The target is a DUF305 domain-containing protein from Oxalobacteraceae.

Target sequence: MRQSSRKFATAFALAVIGLGMLRSVPAVEPAISTSGGHQHAATIAAVPAAFVASREKPYGALVDDAMAIMNDGMARAPMIGHADHDFAAMMIPHHQGAVDMAKAELLYGTNPVMRRLAQEIIVTQGQEIQVMQLELKKTSAAAPASH

Starting minibinder sequence: MSDDERLDALLDSLDDDQKEWLIRLLQRNPSLRAAAAEGSDDPLSDEEIIEKLKAIFRGMDDSRIALIILQDFLEEARAAR

Here is the predicted structure of the unmutated complex.
Amino acid sequence: MRQSSRKFATAFALAVIGLGMLRSVPAVEPAISTSGGHQHAATIAAVPAAFVASREKPYGALVDDAMAIMNDGMARAPMIGHADHDFAAMMIPHHQGAVDMAKAELLYGTNPVMRRLAQEIIVTQGQEIQVMQLELKKTSAAAPASH
Amino acid sequence: MSDDERLDALLDSLDDDQKEWLIRLLQRNPSLRAAAAEGSDDPLSDEEIIEKLKAIFRGMDDSRIALIILQDFLEEARAAR
């Protein structure tokens, strides 16, 4: 039986009320406390407009940017129920994430095997993105043929 | 000078030795060679391979990264002679 945890919740609620929930942010996360703080929360949740391959950020932050841009692009990919279209619409942002992470490797990586793999990812998957983009544009341009 | 302009200048200034180095690097790296050949079944001339490689670098979405890669290729190929 998985019901014994109900009594934990009661005891925990009393402790929490007495300790900390009176302090600050019952309706709001701590990170959104200033007028820029709610815009601070937007900074935490914000997707970078573009990936910038720069040493101004540490490697981990570049990877976070690449992941955020990729996840946003995949979430917004238009799915129309046609396999070729839907494949490209999803794979373009997915490939871009791999390319952006490989750029971060070239900025910070010192292992020549990993750097060569990163170079190959950028060259090959970069071309695959262009091919998929071109094929999607052909489909859009063919729409005026409207049969 | 912008990175786009530096990339174009480097690509336009490749001499015969640098082109030969790039061809040999591609021969040693099948994935890169396949990308440069665009899946052609026919052998490409050295000139055709170089022009396709230039097009790849110009088509990259980040000219700074393209410069890093191109300079790494030229340095690696030269050091391996």
């Amino acid at each position: 039986m998985r019901q014994s945890s109900r009594k934990f919740a009661t005891a925990f609620a009393l402790a929490v009320i007495g300790l900390g929930m009176l302090r600050s942010v019952p309706a709001v996360e701590p990170a959104i406390s200033t007028s820029g703080g709610h815009q601070h929360a937007a900074t935490i949740a914000a997707v970078p407009a573009a990936f910038v391959a720069s040493r101004e950020k540490p490697y981990g932050a570049l990877v976070d940017d690449a992941m955020a841009i990729m996840n946003d692009g995949m979430a917004r990919a238009p799915m129309i129920g046609h396999a070729d279209h839907d494949f490209a619409a999803m794979m373009i942002p997915h490939h871009q994430g791999a390319v952006d992470m490989a750029k971060a490797e070239l900025l910070y990586g010192t292992n020549p095997v990993m750097r060569r793999l990163a170079q190959e990812i950028i060259v090959t998957q970069g071309q695959e993105i262009q091919v998929m983009q071109l094929e999607l544009k052909k489909t859009s341009a063919a729409a005026p043929a409207s049969h | 000078m912008s990175d786009d302009e530096r990339l174009d200048a480097l690509l336009d200034s490749l001499d015969d030795d640098q082109k030969e180095w790039l061809i040999r690097l591609l021969q040693r790296n099948p994935s890169l060679r396949a990308a440069a050949a665009e899946g052609s079944d026919d052998p490409l001339s050295d000139e055709e391979i170089i022009e396709k490689l230039k097009a790849i670098f110009r088509g990259m979405d980040d000219s700074r990264i393209a410069l890093i890669i191109l300079q790494d290729f030229l340095e690696e190929a030269r050091a391996a002679r």

The structures and effects described here come from a structure prediction model, and real binding may differ.

What does N29S, in a loop of the binder, do to the starting design, our first baseline?

Result: Predicted affinity is lower. The binder's Asn29 hydrogen bonds to the target's Arg116, whereas the shorter serine bonds to the target's Glu120. Other polar contacts form, but the binder's Ala35 and Ile56 lose hold of the target's Gln127, and its Leu32 leaves Glu120, which may outweigh the gains.

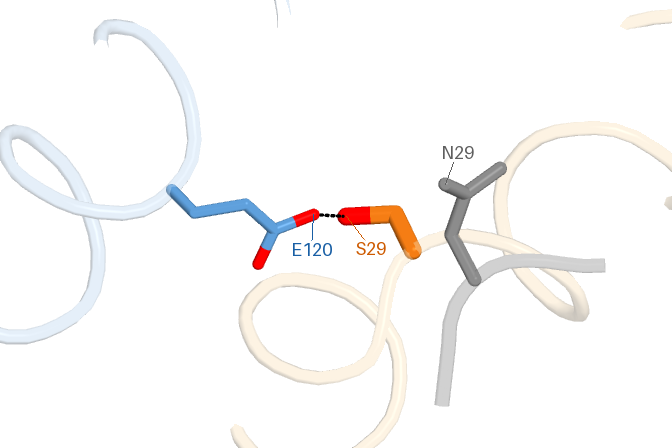
N29S beside the target's Glu120, with the old binder laid onto the new pose; in close-ups the old side chain is gray, the new one orange and target residues blue. Only one of the repeated predictions is pictured each time, with dashes for its possible hydrogen bonds; the text counts only contacts that most of the models share.

How does F73W, in the binder's fifth helix, compare with the baseline?

Result: Predicted affinity is much higher, and this mutant becomes the baseline. Phe73 simply rests against the target's Gln119. Tryptophan hydrogen bonds to that glutamine and packs against the target's Val123. Its larger ring system, which carries an NH donor, seems well suited to a patch that is part polar and part hydrophobic.

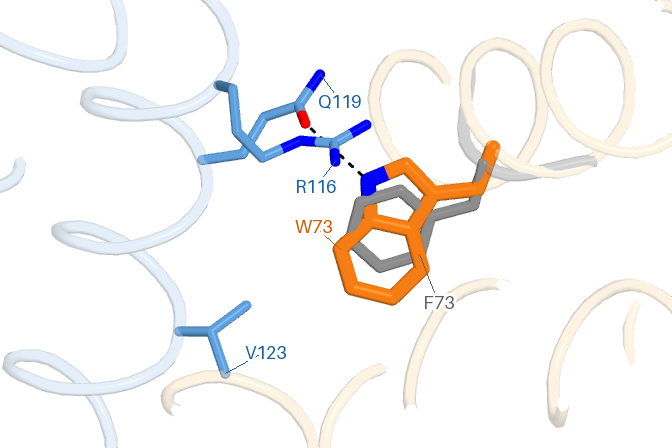
F73W with the target's Arg116, Gln119 and Val123.

With Trp73 in place, what happens when I65A shortens a side chain earlier in that helix?

Result: The predicted effect is strongly negative. In the baseline, Ile65 packs against the target's Ala53 and Lys103, but alanine reaches only the lysine. Despite new contacts nearby, the binder's Met60 leaves the target's Ile122 and its Asp61 loses a hydrogen bond to the target's Gln96. Isoleucine's bulk probably helps seat this region.

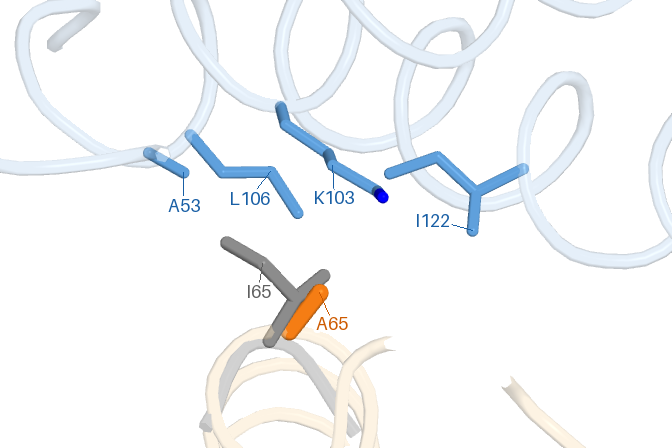
I65A among the target's Ala53, Lys103, Leu106 and Ile122.

What about an aromatic replacement at the same position, I65Y?

Result: Predicted affinity is far lower than the baseline's. Tyrosine still touches the target's Ala53 and Lys103, adds Leu106 and hydrogen bonds to the Lys103 backbone. However, the salt bridge between the binder's Asp72 and the target's Arg115 disappears. The large ring may fit only at the expense of contacts farther along the helix.

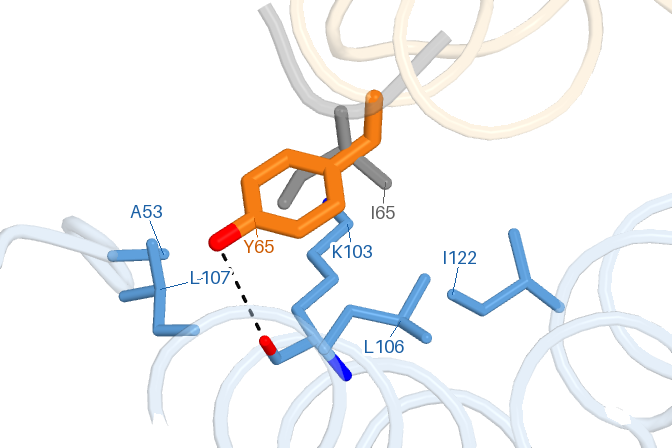
I65Y with the target's Ala53, Lys103, Leu106, Leu107 and Ile122.

How does the binder respond to M60Y, in the loop before the fifth helix?

Result: This replacement has a large negative predicted effect. Methionine and tyrosine both pack against the target's Ile122, but in the mutant the neighboring Asp61 no longer hydrogen bonds to the target's Gln96. A rigid ring may be harder for the loop to accommodate than flexible methionine.

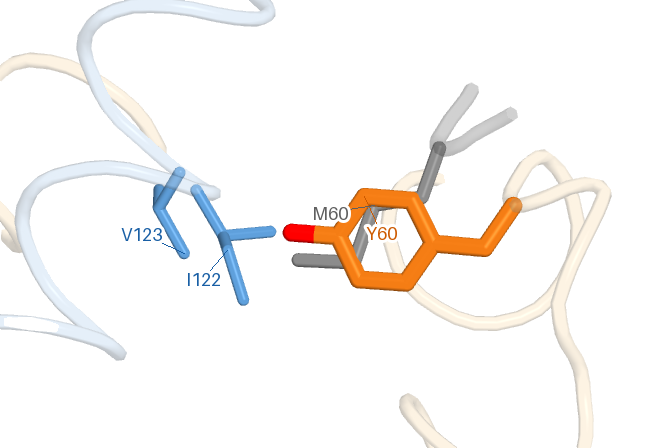
M60Y near the target's Ile122 and Val123.

What follows from putting a positive charge at binder position 65 with I65R?

Result: Predicted affinity is much lower, and the binder adopts a different pose. Arginine forms a salt bridge with the target's Glu128 in place of isoleucine's packing on Ala53 and Lys103. Taken with the alanine and tyrosine mutants, this suggests that the original site prefers a medium-sized hydrophobic side chain.

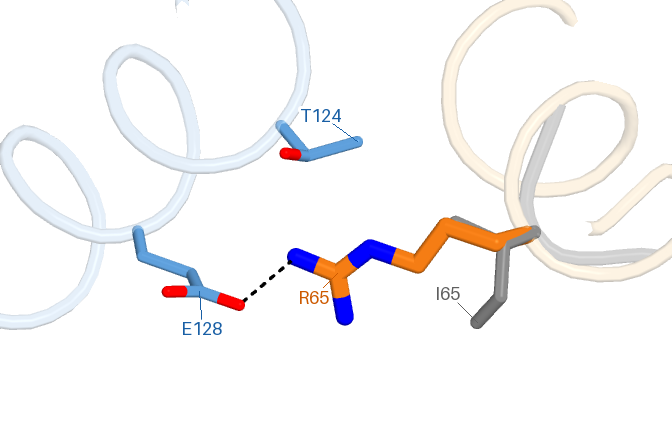
I65R with the target's Thr124 and Glu128, the old binder laid onto the new pose.

What is the effect of G59D, in the binder's fourth helix?

Result: Predicted affinity is about the same, and the baseline stays. Glycine only grazes the target's Gln130, as does aspartate, so the added charge finds no real partner. Elsewhere, the binder's Trp73 gains packing on the target's Gln119, while its Arg64 loses a hydrogen bond to the backbone of the target's Ala53.

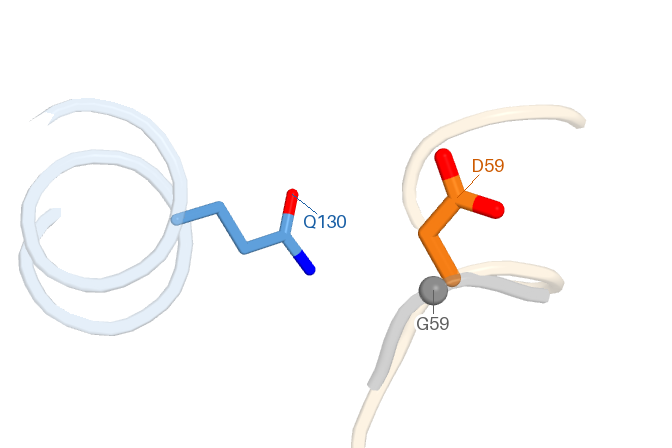
G59D beside the target's Gln130.

How does A35N, in the binder's third helix, fare?

Result: The predicted effect is negative. Ala35 hydrogen bonds through its backbone to the target's Gln127. Asparagine also bonds to Gln127 and packs against both it and the target's Thr124. These added contacts do not explain the decline, though asparagine is generally less favorable in a helix than alanine.

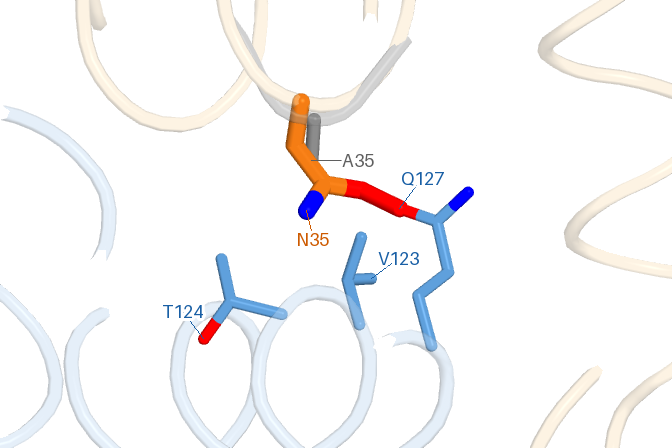
A35N with the target's Val123, Thr124 and Gln127, the old binder laid onto the new pose.

What happens when E76L swaps an acid for a hydrophobic residue in the fifth helix?

Result: The mutant's predicted affinity is far lower. The binder's Glu76 forms a salt bridge with the target's Arg116, which leucine merely brushes. The binder's Asp61 also loses its bond to the target's Gln96. New contacts in and near the third helix apparently cannot make up for the missing charge pair.

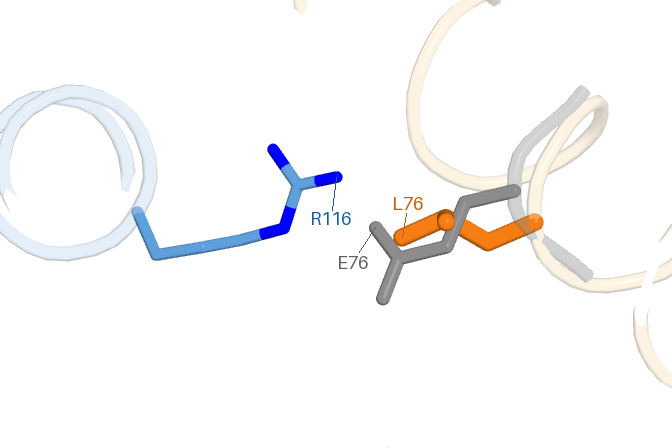
E76L beside the target's Arg116.

Does removing a hydroxyl from the third helix with S31A make a difference?

Result: The predicted effect is essentially neutral, so the replacement is not kept. The binder's Ser31 makes only glancing contact with the target's Glu120 and Thr124, and alanine retains the light touch on Thr124. The hydroxyl appears to contribute little in this baseline.

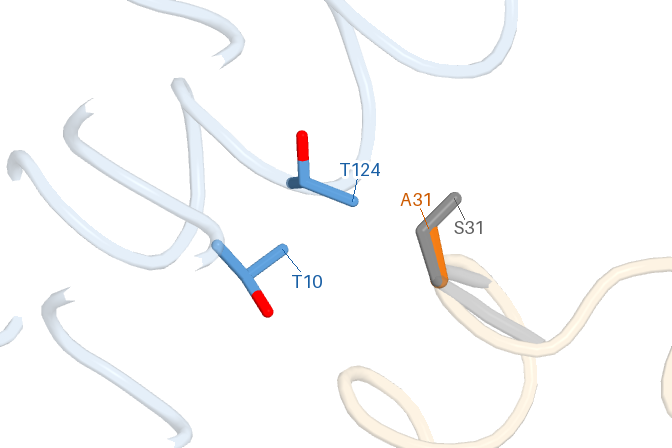
S31A with the target's Thr124, the old binder laid onto the new pose.

What does D62G do in the loop leading into the fifth helix?

Result: Predicted affinity is sharply lower. The binder's Asp62 lies only lightly against the target's Ala53 and Lys103, and glycine makes no stable contact. Its neighbors change too: Asp61 loses the target's Gln96, and Arg64 loses the Ala53 backbone. Aspartate may hold the loop in a shape that the more flexible glycine cannot maintain.

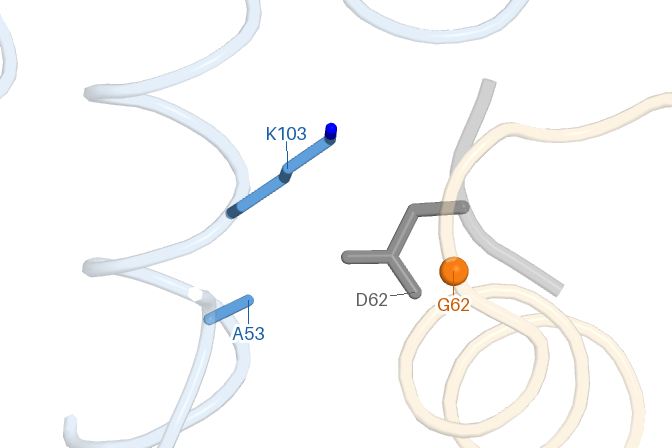
D62G near the target's Ala53 and Lys103.

How does proline at binder position 35, A35P, compare with the baseline?

Result: Its predicted effect is negative. Alanine's backbone hydrogen bond to the target's Gln127 is lost, and proline has no lasting contact of its own. The binder's Leu32 leaves the target's Val123 and picks up Arg116. Both proline and asparagine are poorer helix formers than alanine, which could account for both results.

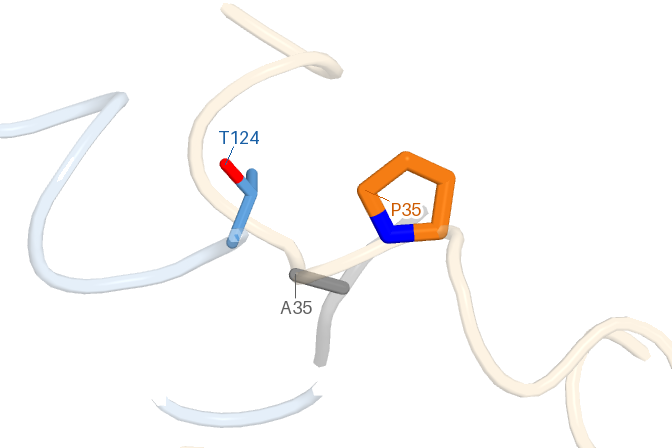
A35P near the target's Thr124.

And what does proline do in the fifth helix, as D72P?

Result: Predicted affinity is much lower, and the model cannot place the binder with confidence. The replacement removes the acid that pairs with the target's Arg115. Proline also lacks the backbone NH needed within a helix, so lost charge and distortion are both plausible causes.

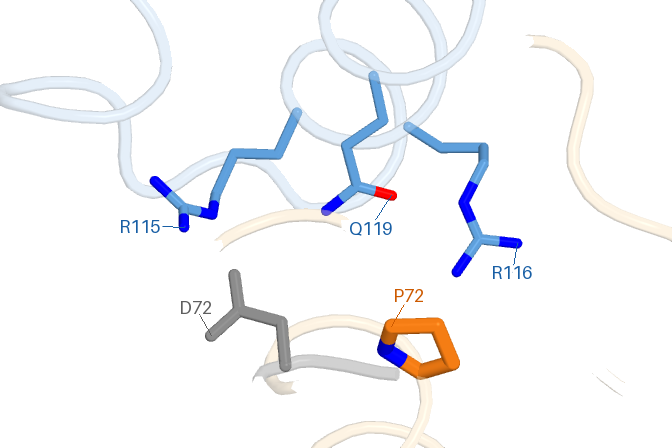
D72P laid onto the baseline's pose, with the target's Arg115, Arg116 and Gln119.

What happens when W73Q puts an amide in place of the binder's tryptophan?

Result: The predicted effect is strongly negative. Glutamine still hydrogen bonds to the target's Gln119 but gives up the packing on Val123. The pose shifts, and although some new packing appears, the binder's Leu32, Met60 and Asp61 lose contacts. The hydrogen bond alone seems insufficient without the aromatic surface.

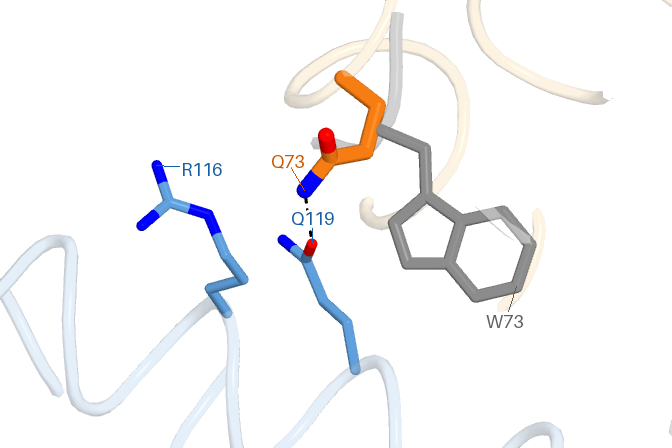
W73Q with the target's Arg116 and Gln119, the old binder laid onto the new pose.

What comes of neutralizing a loop charge in the binder with D61N?

Result: Predicted affinity is lower. Asp61 hydrogen bonds to the target's Gln96 and forms a salt bridge with Lys103, although it also sits near the like-charged Asp100. Asparagine avoids that repulsion but holds no stable contact. The binder's Asp62 takes over the lysine, apparently without fully compensating.

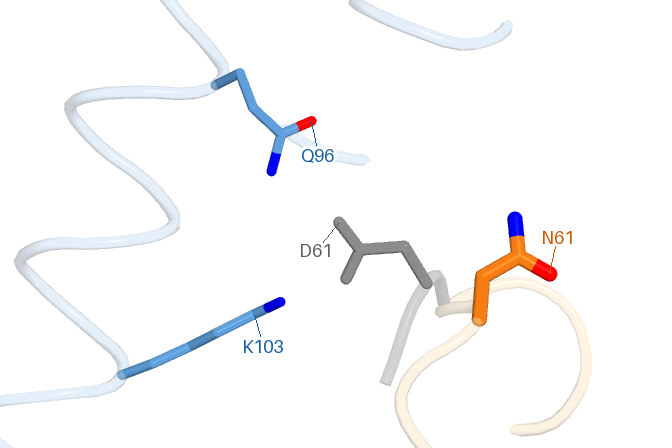
D61N with the target's Gln96 and Lys103.

How does a shorter amide at binder position 73, W73N, perform?

Result: Against the baseline, predicted affinity is far lower. Asparagine hydrogen bonds to the target's Arg116 and Gln119, yet the Val123 packing is gone. The pose shifts, bringing the binder's Arg28 near Arg116, a like charge. As with glutamine, polar bonds seem a poor substitute for the large ring.

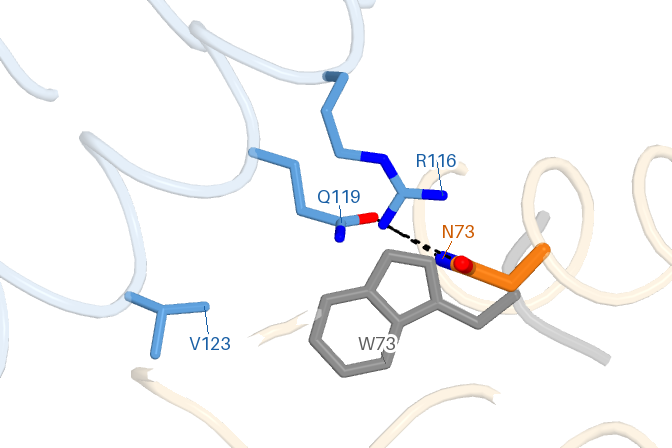
W73N with the target's Arg116, Gln119 and Val123.

What if D61E keeps the charge at binder position 61 but lengthens the side chain?

Result: The predicted effect is negative. Glutamate preserves the salt bridge to the target's Lys103 but not the hydrogen bond to Gln96, and the binder's Met60 comes off the target's Ile122. Since asparagine also loses Gln96, this site probably needs aspartate's charge and short reach together.

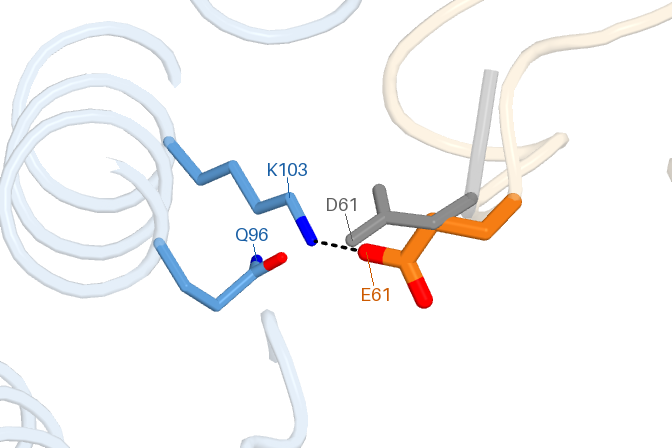
D61E with the target's Gln96 and Lys103.

What does R64Q, near the start of the binder's fifth helix, do?

Result: Predicted affinity is much lower, with no reliable pose for the mutant. In the baseline, Arg64 hydrogen bonds to the backbone of the target's Ala53. The shorter, uncharged glutamine may not reach it. That bond is unlikely to be the whole explanation, because G59D loses it with little effect.

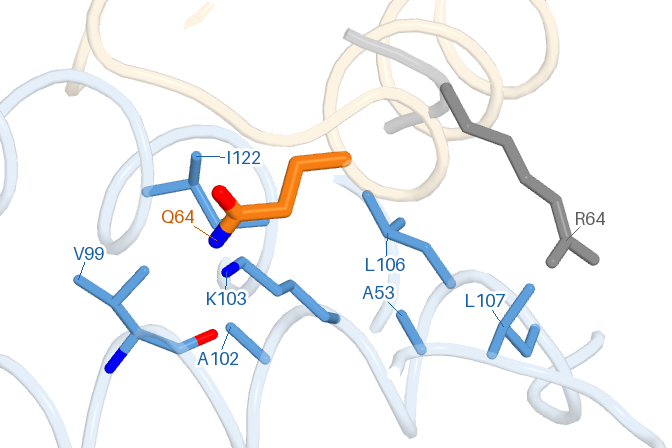
R64Q laid onto the baseline's pose, with target residues including Ala53, Lys103 and Leu106.

What is the effect of lengthening the acid at binder position 72 with D72E?

Result: Predicted affinity is higher, and the mutant becomes the baseline. Glutamate keeps aspartate's salt bridge to the target's Arg115 and adds a hydrogen bond to Gln119 that the previous baseline lacks. The extra methylene probably helps it reach both partners, and glutamate generally suits a helix better.

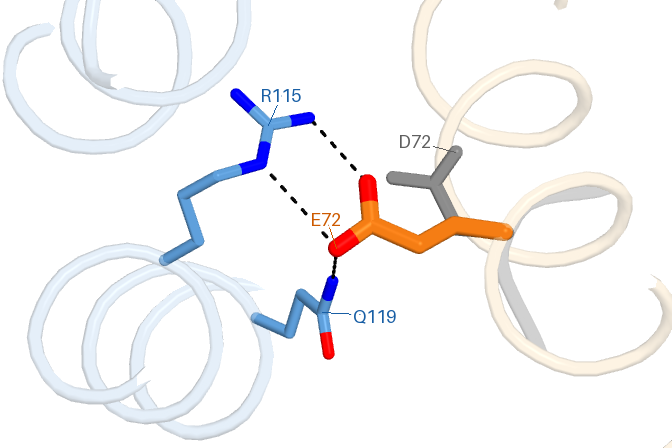
D72E with the target's Arg115 and Gln119.

The best design overall carries F73W+D72E. Its predicted affinity is much higher than the starting design's, and its interface is modelled with confidence.

Final sequence: MSDDERLDALLDSLDDDQKEWLIRLLQRNPSLRAAAAEGSDDPLSDEEIIEKLKAIFRGMDDSRIALIILQEWLEEARAAR

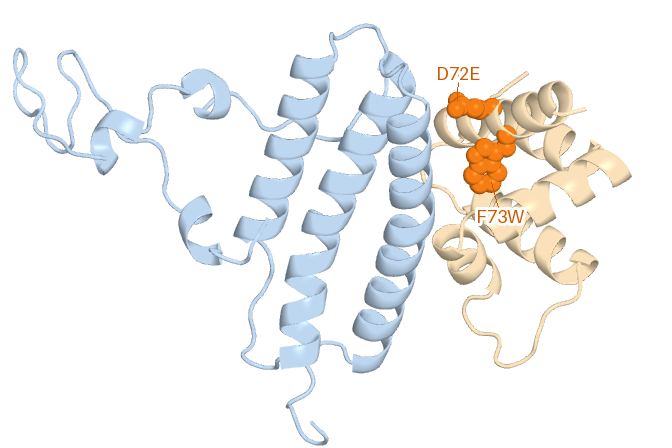
The final complex, with the target pale blue, the binder pale orange and the side chains that differ from the start as orange spheres.

The predictions favor a binder whose fifth helix combines hydrophobic packing with well-placed acids. Position 73 does best with a large aromatic that can hydrogen bond to the target's Gln119, while glutamates at 72 and 76 pair with the target's Arg115 and Arg116. Position 65 favors isoleucine against the target's Ala53 and Lys103, with the binder's Arg64 beside it. The binder's Ile69, never varied, packs on the target's Leu106, Gln119 and Ile122.

In the preceding loop, the predictions favor Met60 against the target's Ile122, Asp61 between the target's Gln96 and Lys103, and aspartate over glycine at 62. They also favor keeping the binder's Asn29 and Ala35, while positions 31 and 59 tolerate the replacements tried. They argue against prolines in the contacting helices, small amides at 73, a hydrophobic residue in place of Glu76, and tiny, bulky or charged side chains at 65. Added local contacts are no guarantee of higher predicted affinity, especially when contacts elsewhere are lost.